Biochemist: How does the starting nanobody sit on its target, an ACT domain-containing protein from the Cyanobacteriota/Melainabacteria group?

Target: MRFTLEVTMTNSEGALERLLGRLRQRGFGILALNADVSGDYASLGARITVESMRPVEAALKQIAKLYDVEQVKVHHAEQEHAKRQNQPAELCLSL

Starting nanobody: QVQLQESGGGLVQAGGSLRLSCAASGRIFSILLMGWYRQAPGKERELVATIDDDGNTYYADSVRGRFTIARDNAKNTVYLQMNSLNPEDTAVYYCNAKAIGYDGLTIYSYWGQGTQVTVSS

In silico complex, binder last:
């Protein structure tokens, strides 16, 4: 399964490394990373594309235990694939 | 959707003790991490201690051995026992909770309003 995490966190020393390390240690492969520091340097935003045999809920439970993390939202591929799997035809594209 | 209410702050002499409490209420689905931060005047908010839903703890070096965090999952309440207090522990103490929303796809962080701890010489 492949999903995208949009993470907002404090810009603490080692915060991004702890996030990526926790994901990799728990069996979530990192396929892409885009990260930006806020204008006041207090916050870090990261968009992370993850691939794993494990469900997304397991990733969220691990990330929620990181004190640096303020907010996470799951986006894109999993949400769109779930909608298409509920449609009558697998080849039907939303217009 | 979750409200945090701190209590137990106050004025105490150096060497003394205080016990902080923080109760979570509202639409509580799953709280995975609770903790305490503090902010002294003119300083940035700093992490003090955390405890997860499995009981694993973390302490900042400045408080290790003096402070103890505990959690009552049935009451959605976290406690901070603060012993051997020093004037440098003077700060507003904030409770924090990290929870997964009802959609199962979002993590939120919730903050209390803070409780003042003042340690006098």
């Amino acid at each position: 399964m492949r999903f995208t995490l949009e993470v907002t966190m404090t810009n603490s020393e080692g915060a991004l490394e702890r996030l990526l390390g926790r994901l990799r240690q728990r069996g979530f492969g990192i396929l892409a990373l885009n990260a930006d520091v806020s204008g006041d340097y207090a916050s870090l935003g990261a968009r992370i594309t993850v691939e794993s045999m494990r469900p997304v809920e397991a990733a969220l439970k691990q990330i929620a235990k990181l004190y640096d993390v303020e907010q996470v939202k799951v986006h894109h591929a999993e949400q769109e694939h779930a909608k298409r799997q509920n449609q009558p035809a697998e080849l039907c594209l939303s217009l | 959707q979750v409200q945090l209410q701190e209590s137990g702050g106050g004025l105490v002499q150096a060497g003394g003790s205080l016990r902080l409490s923080c109760a979570a209420s509202g639409r509580i689905f799953s709280i995975l991490l609770m903790g305490w931060y503090r902010q002294a005047p003119g300083k940035e908010r700093e992490l003090v201690a955390t405890i997860d839903d499995d009981g694993n703890t973390y302490y900042a070096d400045s408080v290790r051995g003096r402070f103890t965090i505990a959690r009552d999952n049935a009451k959605n309440t976290v406690y901070l026992q603060m012993n051997s207090l020093n004037p440098e522990d003077t700060a507003v103490y904030y409770c924090n909770a990290k929870a997964i929303g009802y959609d199962g796809l979002t993590i939120y962080s919730y903050w209390g309003q803070g409780t003042q701890v003042t340690v006098s010489s």

Structural biologist: Its CDR3 pairs backbone to backbone with a target strand at Glu70, Val72 and Val74, and leans on the neighboring helix. CDR1 and CDR2 meet that helix around Lys61 and Lys65, while several binder residues surround the target's loop residue Tyr67. Numbering is sequential along each chain, not an antibody scheme. Every structure and binding verdict here is computed, not measured.

Biochemist: Binder Asp52 rests against target Lys65, and Tyr108 grazes target Glu70 and Gln71. Would mutating aspartate 52 to glutamine and tyrosine 108 to phenylalanine make the binder better?

Structural biologist: Probably not; it looks unchanged, so we keep the starting design. Gln52 still meets Lys65 and Phe108 packs against Gln71, while binder Asp54 loses its salt bridge to Lys65. Small gains and losses may cancel.

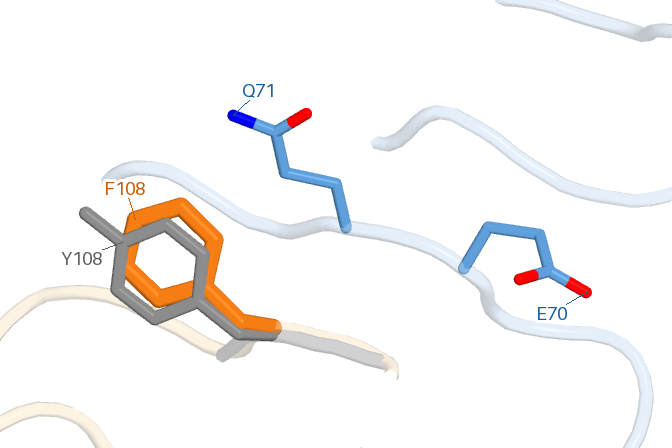
Tyrosine 108 to phenylalanine near target Glu70 and Gln71, with the old side chain gray, the new one orange and target residues blue. In every panel, a dashed line is a polar contact in that particular model; the text goes by what most predictions agree on, which may be fewer bonds.

Biochemist: Binder Leu33 contacts target Lys65 and Tyr67; Leu105 packs and pairs backbones with target Val74. How would binding shift with leucine 33 to phenylalanine and leucine 105 to arginine?

Structural biologist: It would likely weaken. Arg105 keeps the backbone pairing and hydrogen-bonds to target His76, but gives up packing against Val74. Phe33 touches target Ala64 instead of Lys65 and Tyr67. Either loss of leucine packing could be responsible.

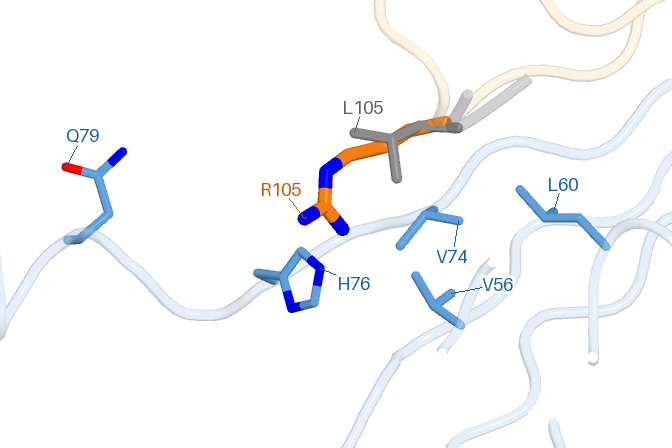
Leucine 105 to arginine, with target Val74 and His76.

Biochemist: Binder Thr50 brushes target Tyr67, and Thr106 brushes target Leu60, Val72 and Lys73. Does a candidate with threonine 50 to leucine and threonine 106 to leucine retain less affinity?

Structural biologist: Yes, it is predicted to retain far less. The model cannot place this binder reliably, so there are no contacts to explain why.

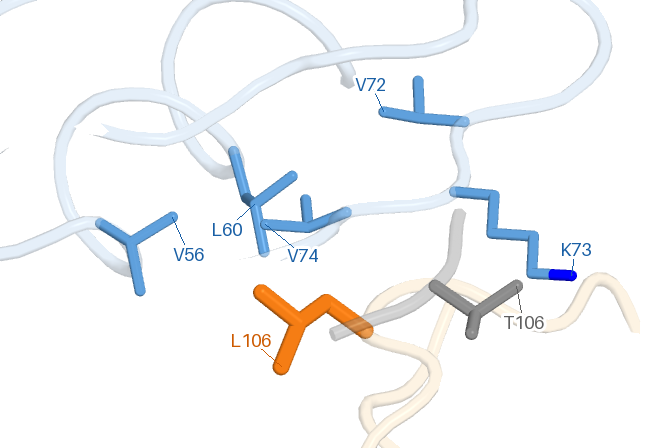
Threonine 106 to leucine, with target Leu60, Val72 and Lys73.

Biochemist: Binder Asp53 forms a salt bridge with target Lys65. Ile107 sits among target Leu60, Ile63, Ala64 and Val72, pairing backbones with the last. Would aspartate 53 to glutamate and isoleucine 107 to phenylalanine help?

Structural biologist: Probably not; it looks worse. Phe107 keeps those contacts and adds target Val69, while Glu53 switches to target Lys61. Binder Leu33 and Asp54 also lose Lys65, so the larger side chains may shift the fit.

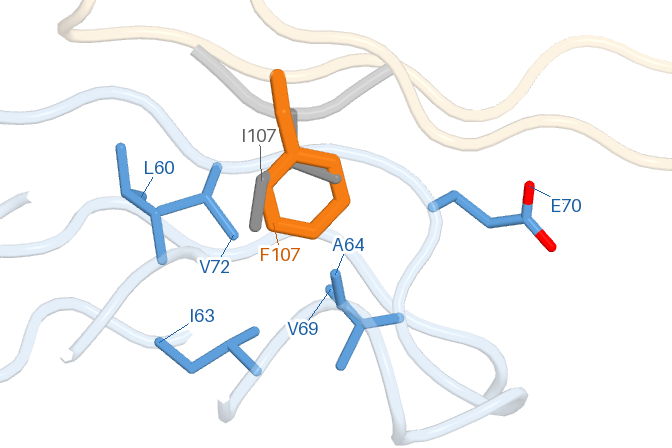
Isoleucine 107 to phenylalanine, among target Leu60, Ile63, Ala64, Val69 and Val72.

Biochemist: Binder Leu32 lies against target Lys61 and Ala64, and Gly104 hardly reaches target Glu57 and Leu60. What would leucine 32 to glutamate and glycine 104 to leucine do to binding?

Structural biologist: It would probably strengthen greatly, and this becomes the working design. Glu32 preserves the packing and adds salt bridges to target Lys61 and Lys65, while Leu104 meets Glu57. A carboxylate suits that positively charged helix face, though this pair cannot apportion the credit.

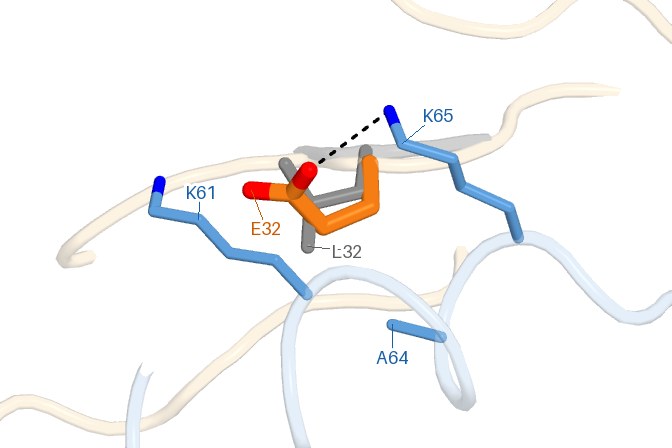
Leucine 32 to glutamate, with target Lys61, Ala64 and Lys65.

Biochemist: Binder Phe29 has no stable contact with the target. Does the phenylalanine 29 to tyrosine candidate retain less affinity than the working design?

Structural biologist: No, it is predicted to hold more, and we carry it forward. Tyr29 packs against target Glu57 and hydrogen-bonds to it, although binder Leu104 loses its contact there. The added hydroxyl probably gives the ring a polar anchor.

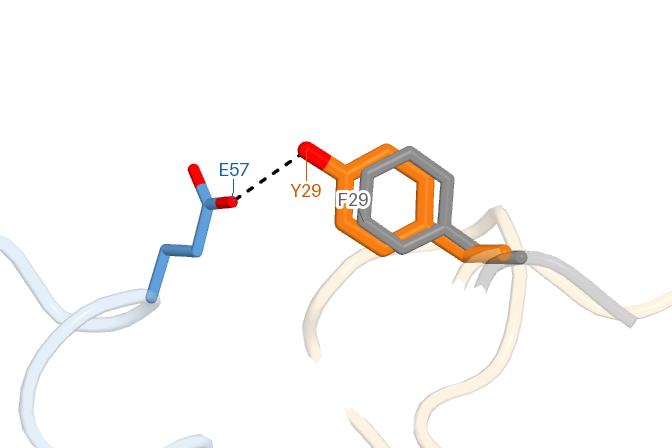
Phenylalanine 29 to tyrosine, with target Glu57.

Biochemist: Binder Lys98 lies along target Tyr67 and Val69, bonding to Val69's backbone and forming a salt bridge with Glu70. Leu105 still holds target Val74. Would lysine 98 to threonine and leucine 105 to histidine improve things?

Structural biologist: Probably not; it looks worse. His105 maintains the Val74 contacts, but Thr98 touches only target Ala64. Threonine seems too short to replace lysine's chain and charged tip, though the histidine may also contribute.

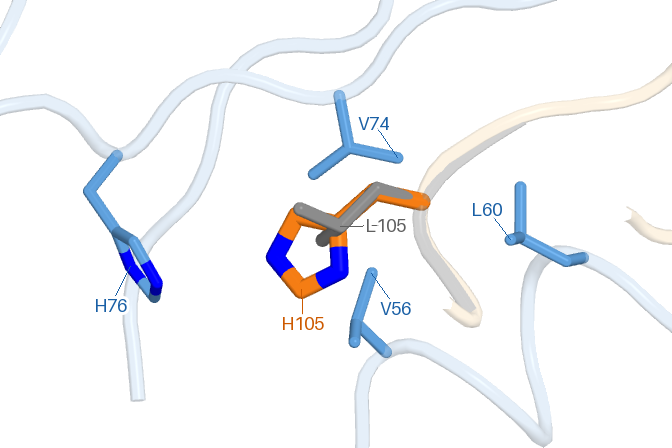
Leucine 105 to histidine, with target Val74 and His76.

Biochemist: Binder Tyr108 skims target Glu70, while Ser109 packs against it and bonds to it through backbone and side chain. How would binding respond to tyrosine 108 to asparagine and serine 109 to threonine?

Structural biologist: It would probably strengthen, and both mutations join the working design. Asn108 hydrogen-bonds to target Gln71. Thr109 keeps the pairing and packing, with its hydroxyl now bonding to Glu70's backbone. Compact polar residues seem to suit this strand, even though binder Lys98 loses its salt bridge.

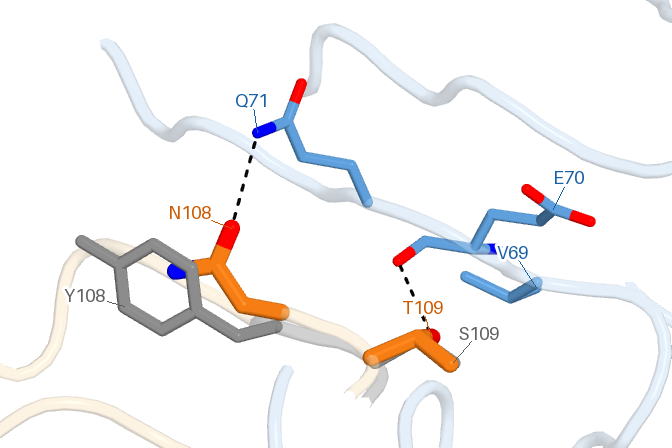
Tyrosine 108 to asparagine and serine 109 to threonine, with target Val69, Glu70 and Gln71.

Biochemist: Binder Leu33 touches target Lys65 and Tyr67, and Ile100 touches target Leu60 and Lys61. Do leucine 33 to glycine and isoleucine 100 to leucine leave less affinity?

Structural biologist: Yes, far less by prediction. Gly33 makes no lasting contact, Leu100 only grazes Leu60, and binder Tyr29 leaves target Glu57. The CDR2 aspartates gain salt bridges, but these apparently cannot replace the lost packing.

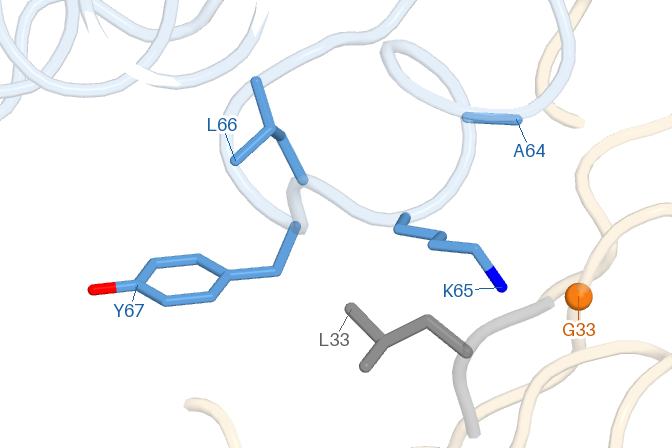
Leucine 33 to glycine, with target Lys65 and Tyr67.

Biochemist: Binder Ser30 just reaches target Lys61, and Thr109 holds target Glu70. Would serine 30 to glutamine and threonine 109 to arginine make a better binder?

Structural biologist: Probably not; it looks much worse. Gln30 remains peripheral. Arg109 gains a salt bridge to Glu70 and bonds to the backbone of target Tyr67 and Val69, but binder Lys98 stops packing against those residues. The arginine may be displacing its neighbor.

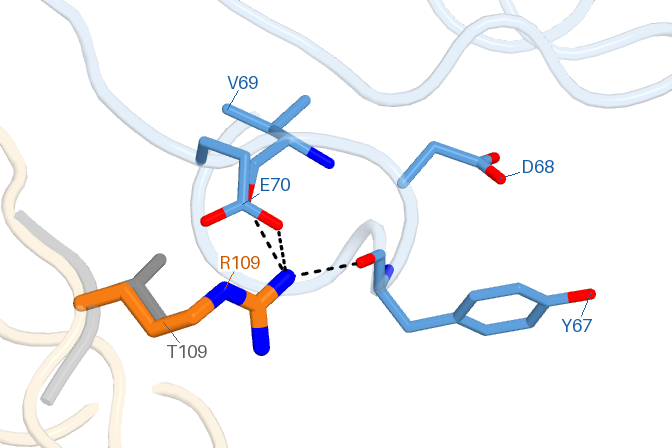
Threonine 109 to arginine, with target Tyr67, Val69 and Glu70.

Biochemist: Binder Asp53 has its salt bridge to target Lys65. How would binding shift with aspartate 53 to asparagine?

Structural biologist: It would probably not shift, and the working design stands. Asn53 hydrogen-bonds to the same lysine, so a neutral polar partner seems sufficient, perhaps because binder Glu32 already supplies a countercharge.

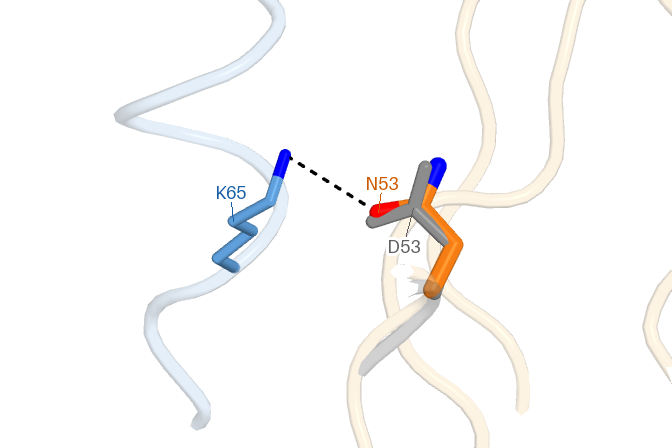
Aspartate 53 to asparagine, with target Lys65.

Biochemist: Binder Ile100 rests on target Leu60 and Lys61, while Thr106 lightly touches target Leu60 and Val72. Does the candidate with isoleucine 100 to leucine and threonine 106 to methionine retain less affinity?

Structural biologist: Yes, it is expected to retain less. Leu100 keeps the same partners and Met106 reaches target Lys73, but binder Ile107 loses target Ile63 and Tyr29 stops packing against Glu57. Both replaced residues branch near the backbone, which may help hold CDR3 in shape.

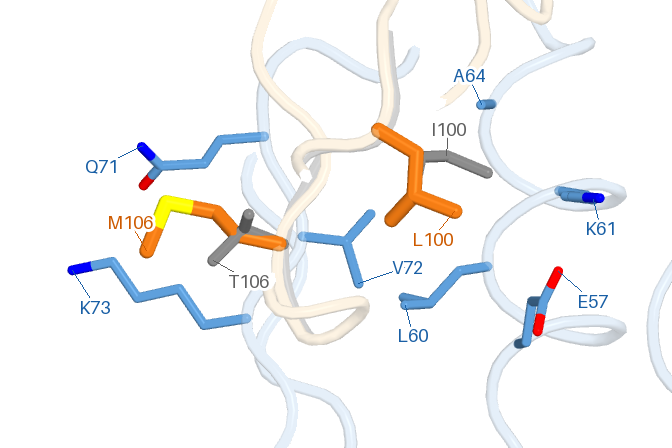
Isoleucine 100 to leucine and threonine 106 to methionine, with target Leu60, Lys61 and Lys73.

Biochemist: Binder Ser30 is at the fringe of target Lys61, and Leu33 spans target Lys65 and Tyr67. Would serine 30 to phenylalanine and leucine 33 to isoleucine be an improvement?

Structural biologist: Probably not; it looks far worse. Phe30 packs against Lys61, which binder Glu32 no longer does. Ile33 keeps only Lys65, and binder Tyr58 also loses Tyr67. Crowding at the lysine or a looser hold on the target tyrosine could explain it.

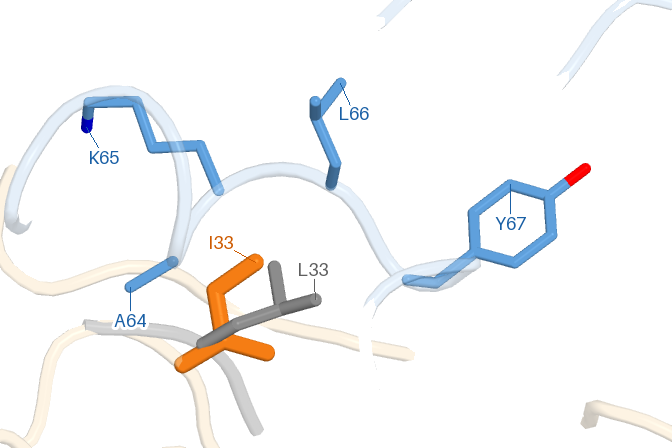
Leucine 33 to isoleucine, with target Lys65 and Tyr67.

Biochemist: Binder Glu32 bridges target Lys61 and Lys65 and touches Ala64; Tyr58 leans on target Tyr67. How would binding change with glutamate 32 to tryptophan and tyrosine 58 to tryptophan?

Structural biologist: It would likely weaken sharply. Trp32 covers target Leu60, Lys61 and Ala64 but cannot form salt bridges. Trp58 and binder Leu33 both lose Tyr67, and Tyr29 leaves target Glu57. The bulky rings seem to disrupt more than they add.

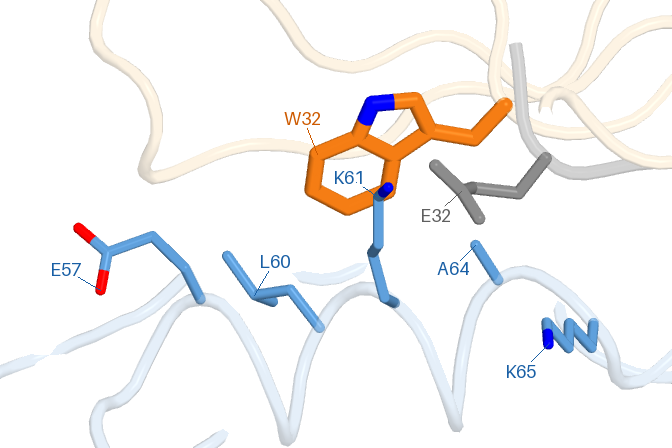
Glutamate 32 to tryptophan, with target Leu60, Lys61, Ala64 and Lys65.

Biochemist: Binder Tyr29 and Thr109 pack against and bond to target Glu57 and Glu70, respectively. Do tyrosine 29 to aspartate and threonine 109 to serine leave less affinity?

Structural biologist: Yes, the prediction is for less. Asp29 has no settled contact, plausibly because it is short and shares Glu57's negative charge. Ser109 still hydrogen-bonds to Glu70 but no longer packs against it. Either could account for the drop.

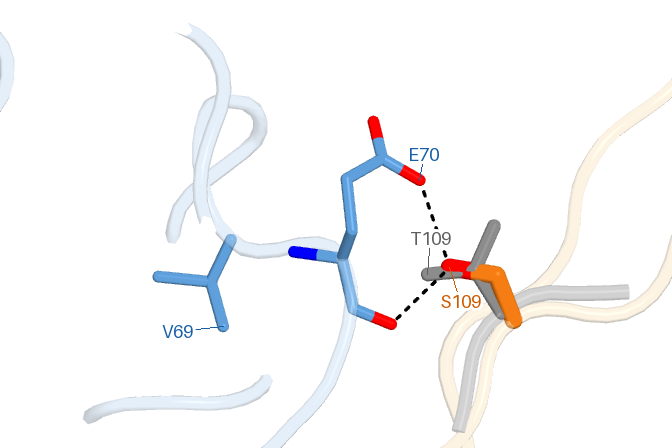
Threonine 109 to serine, with target Val69 and Glu70.

Biochemist: Binder Glu32 has its salt bridges to target Lys61 and Lys65. Would reverting glutamate 32 to leucine, by itself, make the binder better?

Structural biologist: Probably not; it looks worse. Leu32 packs against target Lys61, Ala64 and Lys65 without the charge pairing, and binder Tyr29 loses its packing on Glu57. This isolates a predicted benefit of glutamate, most likely from its charge.

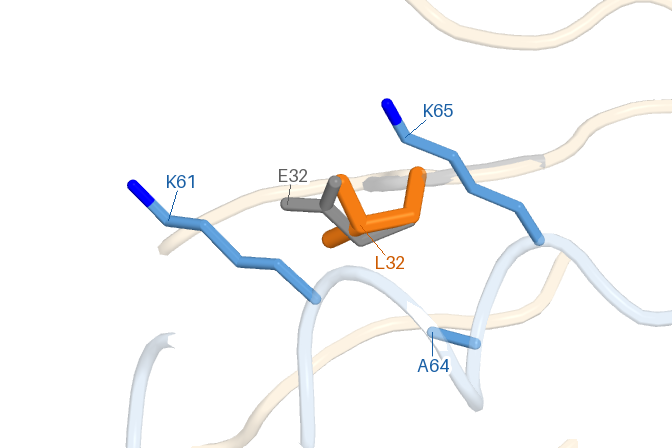
Glutamate 32 to leucine, with target Lys61, Ala64 and Lys65.

Biochemist: Binder Ile107 nestles between the target's helix and Val72, and Thr109 pairs with target Glu70. How would binding shift with isoleucine 107 to phenylalanine and threonine 109 to phenylalanine?

Structural biologist: It would likely weaken greatly. No dependable binding arrangement emerges, so contacts cannot explain it. The rings might obstruct the strand pairing, but that is conjecture.

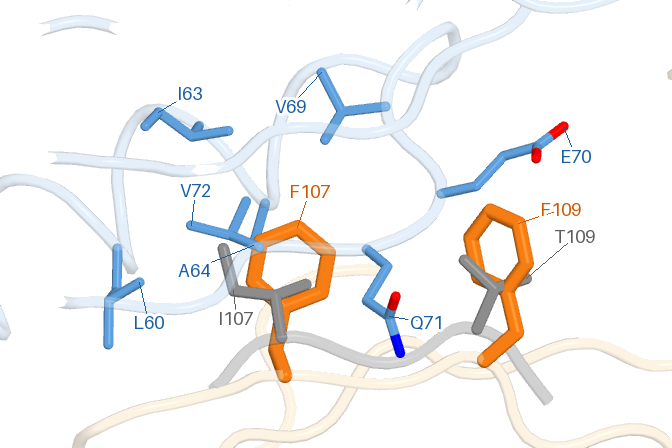
Isoleucine 107 and threonine 109 to phenylalanine, with target Leu60, Ile63, Ala64, Glu70 and Val72.

Biochemist: Which design comes out best overall?

Structural biologist: The working design, carrying phenylalanine 29 to tyrosine, leucine 32 to glutamate, glycine 104 to leucine, tyrosine 108 to asparagine and serine 109 to threonine. Its interface is confidently modelled, and it is predicted to bind far better than the start.

Final nanobody: QVQLQESGGGLVQAGGSLRLSCAASGRIYSIELMGWYRQAPGKERELVATIDDDGNTYYADSVRGRFTIARDNAKNTVYLQMNSLNPEDTAVYYCNAKAIGYDLLTINTYWGQGTQVTVSS

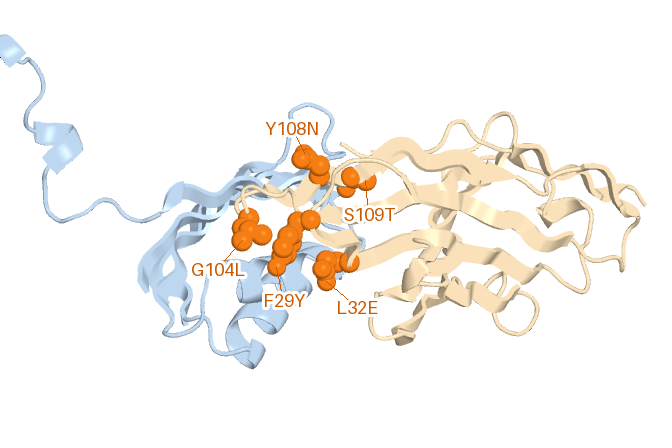
The final complex, with the target pale blue, the binder pale orange and side chains that differ from the start as orange spheres.

Biochemist: So what does this target want from a binder?

Structural biologist: On the target's helix, the predictions favor glutamate at binder position 32 for Lys61 and Lys65, and tyrosine at 29 for Glu57. Single mutations support both. Position 53 accepts aspartate or asparagine.

Along the target's strand, they favor intact backbone pairing through binder positions 105, 107 and 109, with compact polar residues at 108 and 109. They favor retaining binder Leu33, Tyr58 and Lys98 around target Tyr67, Ile100 and Ile107 against the helix, and Leu105 on target Val74, though that evidence comes from paired mutations. Binder Leu104 ends with no steady contact, so its value is uncertain.

They disfavor candidates that add bulk at binder positions 30, 106 or 107, put arginine or phenylalanine at 109, or shorten 33 or 98. Above all, they discourage gaining a salt bridge or a larger ring at the expense of packing that already fits.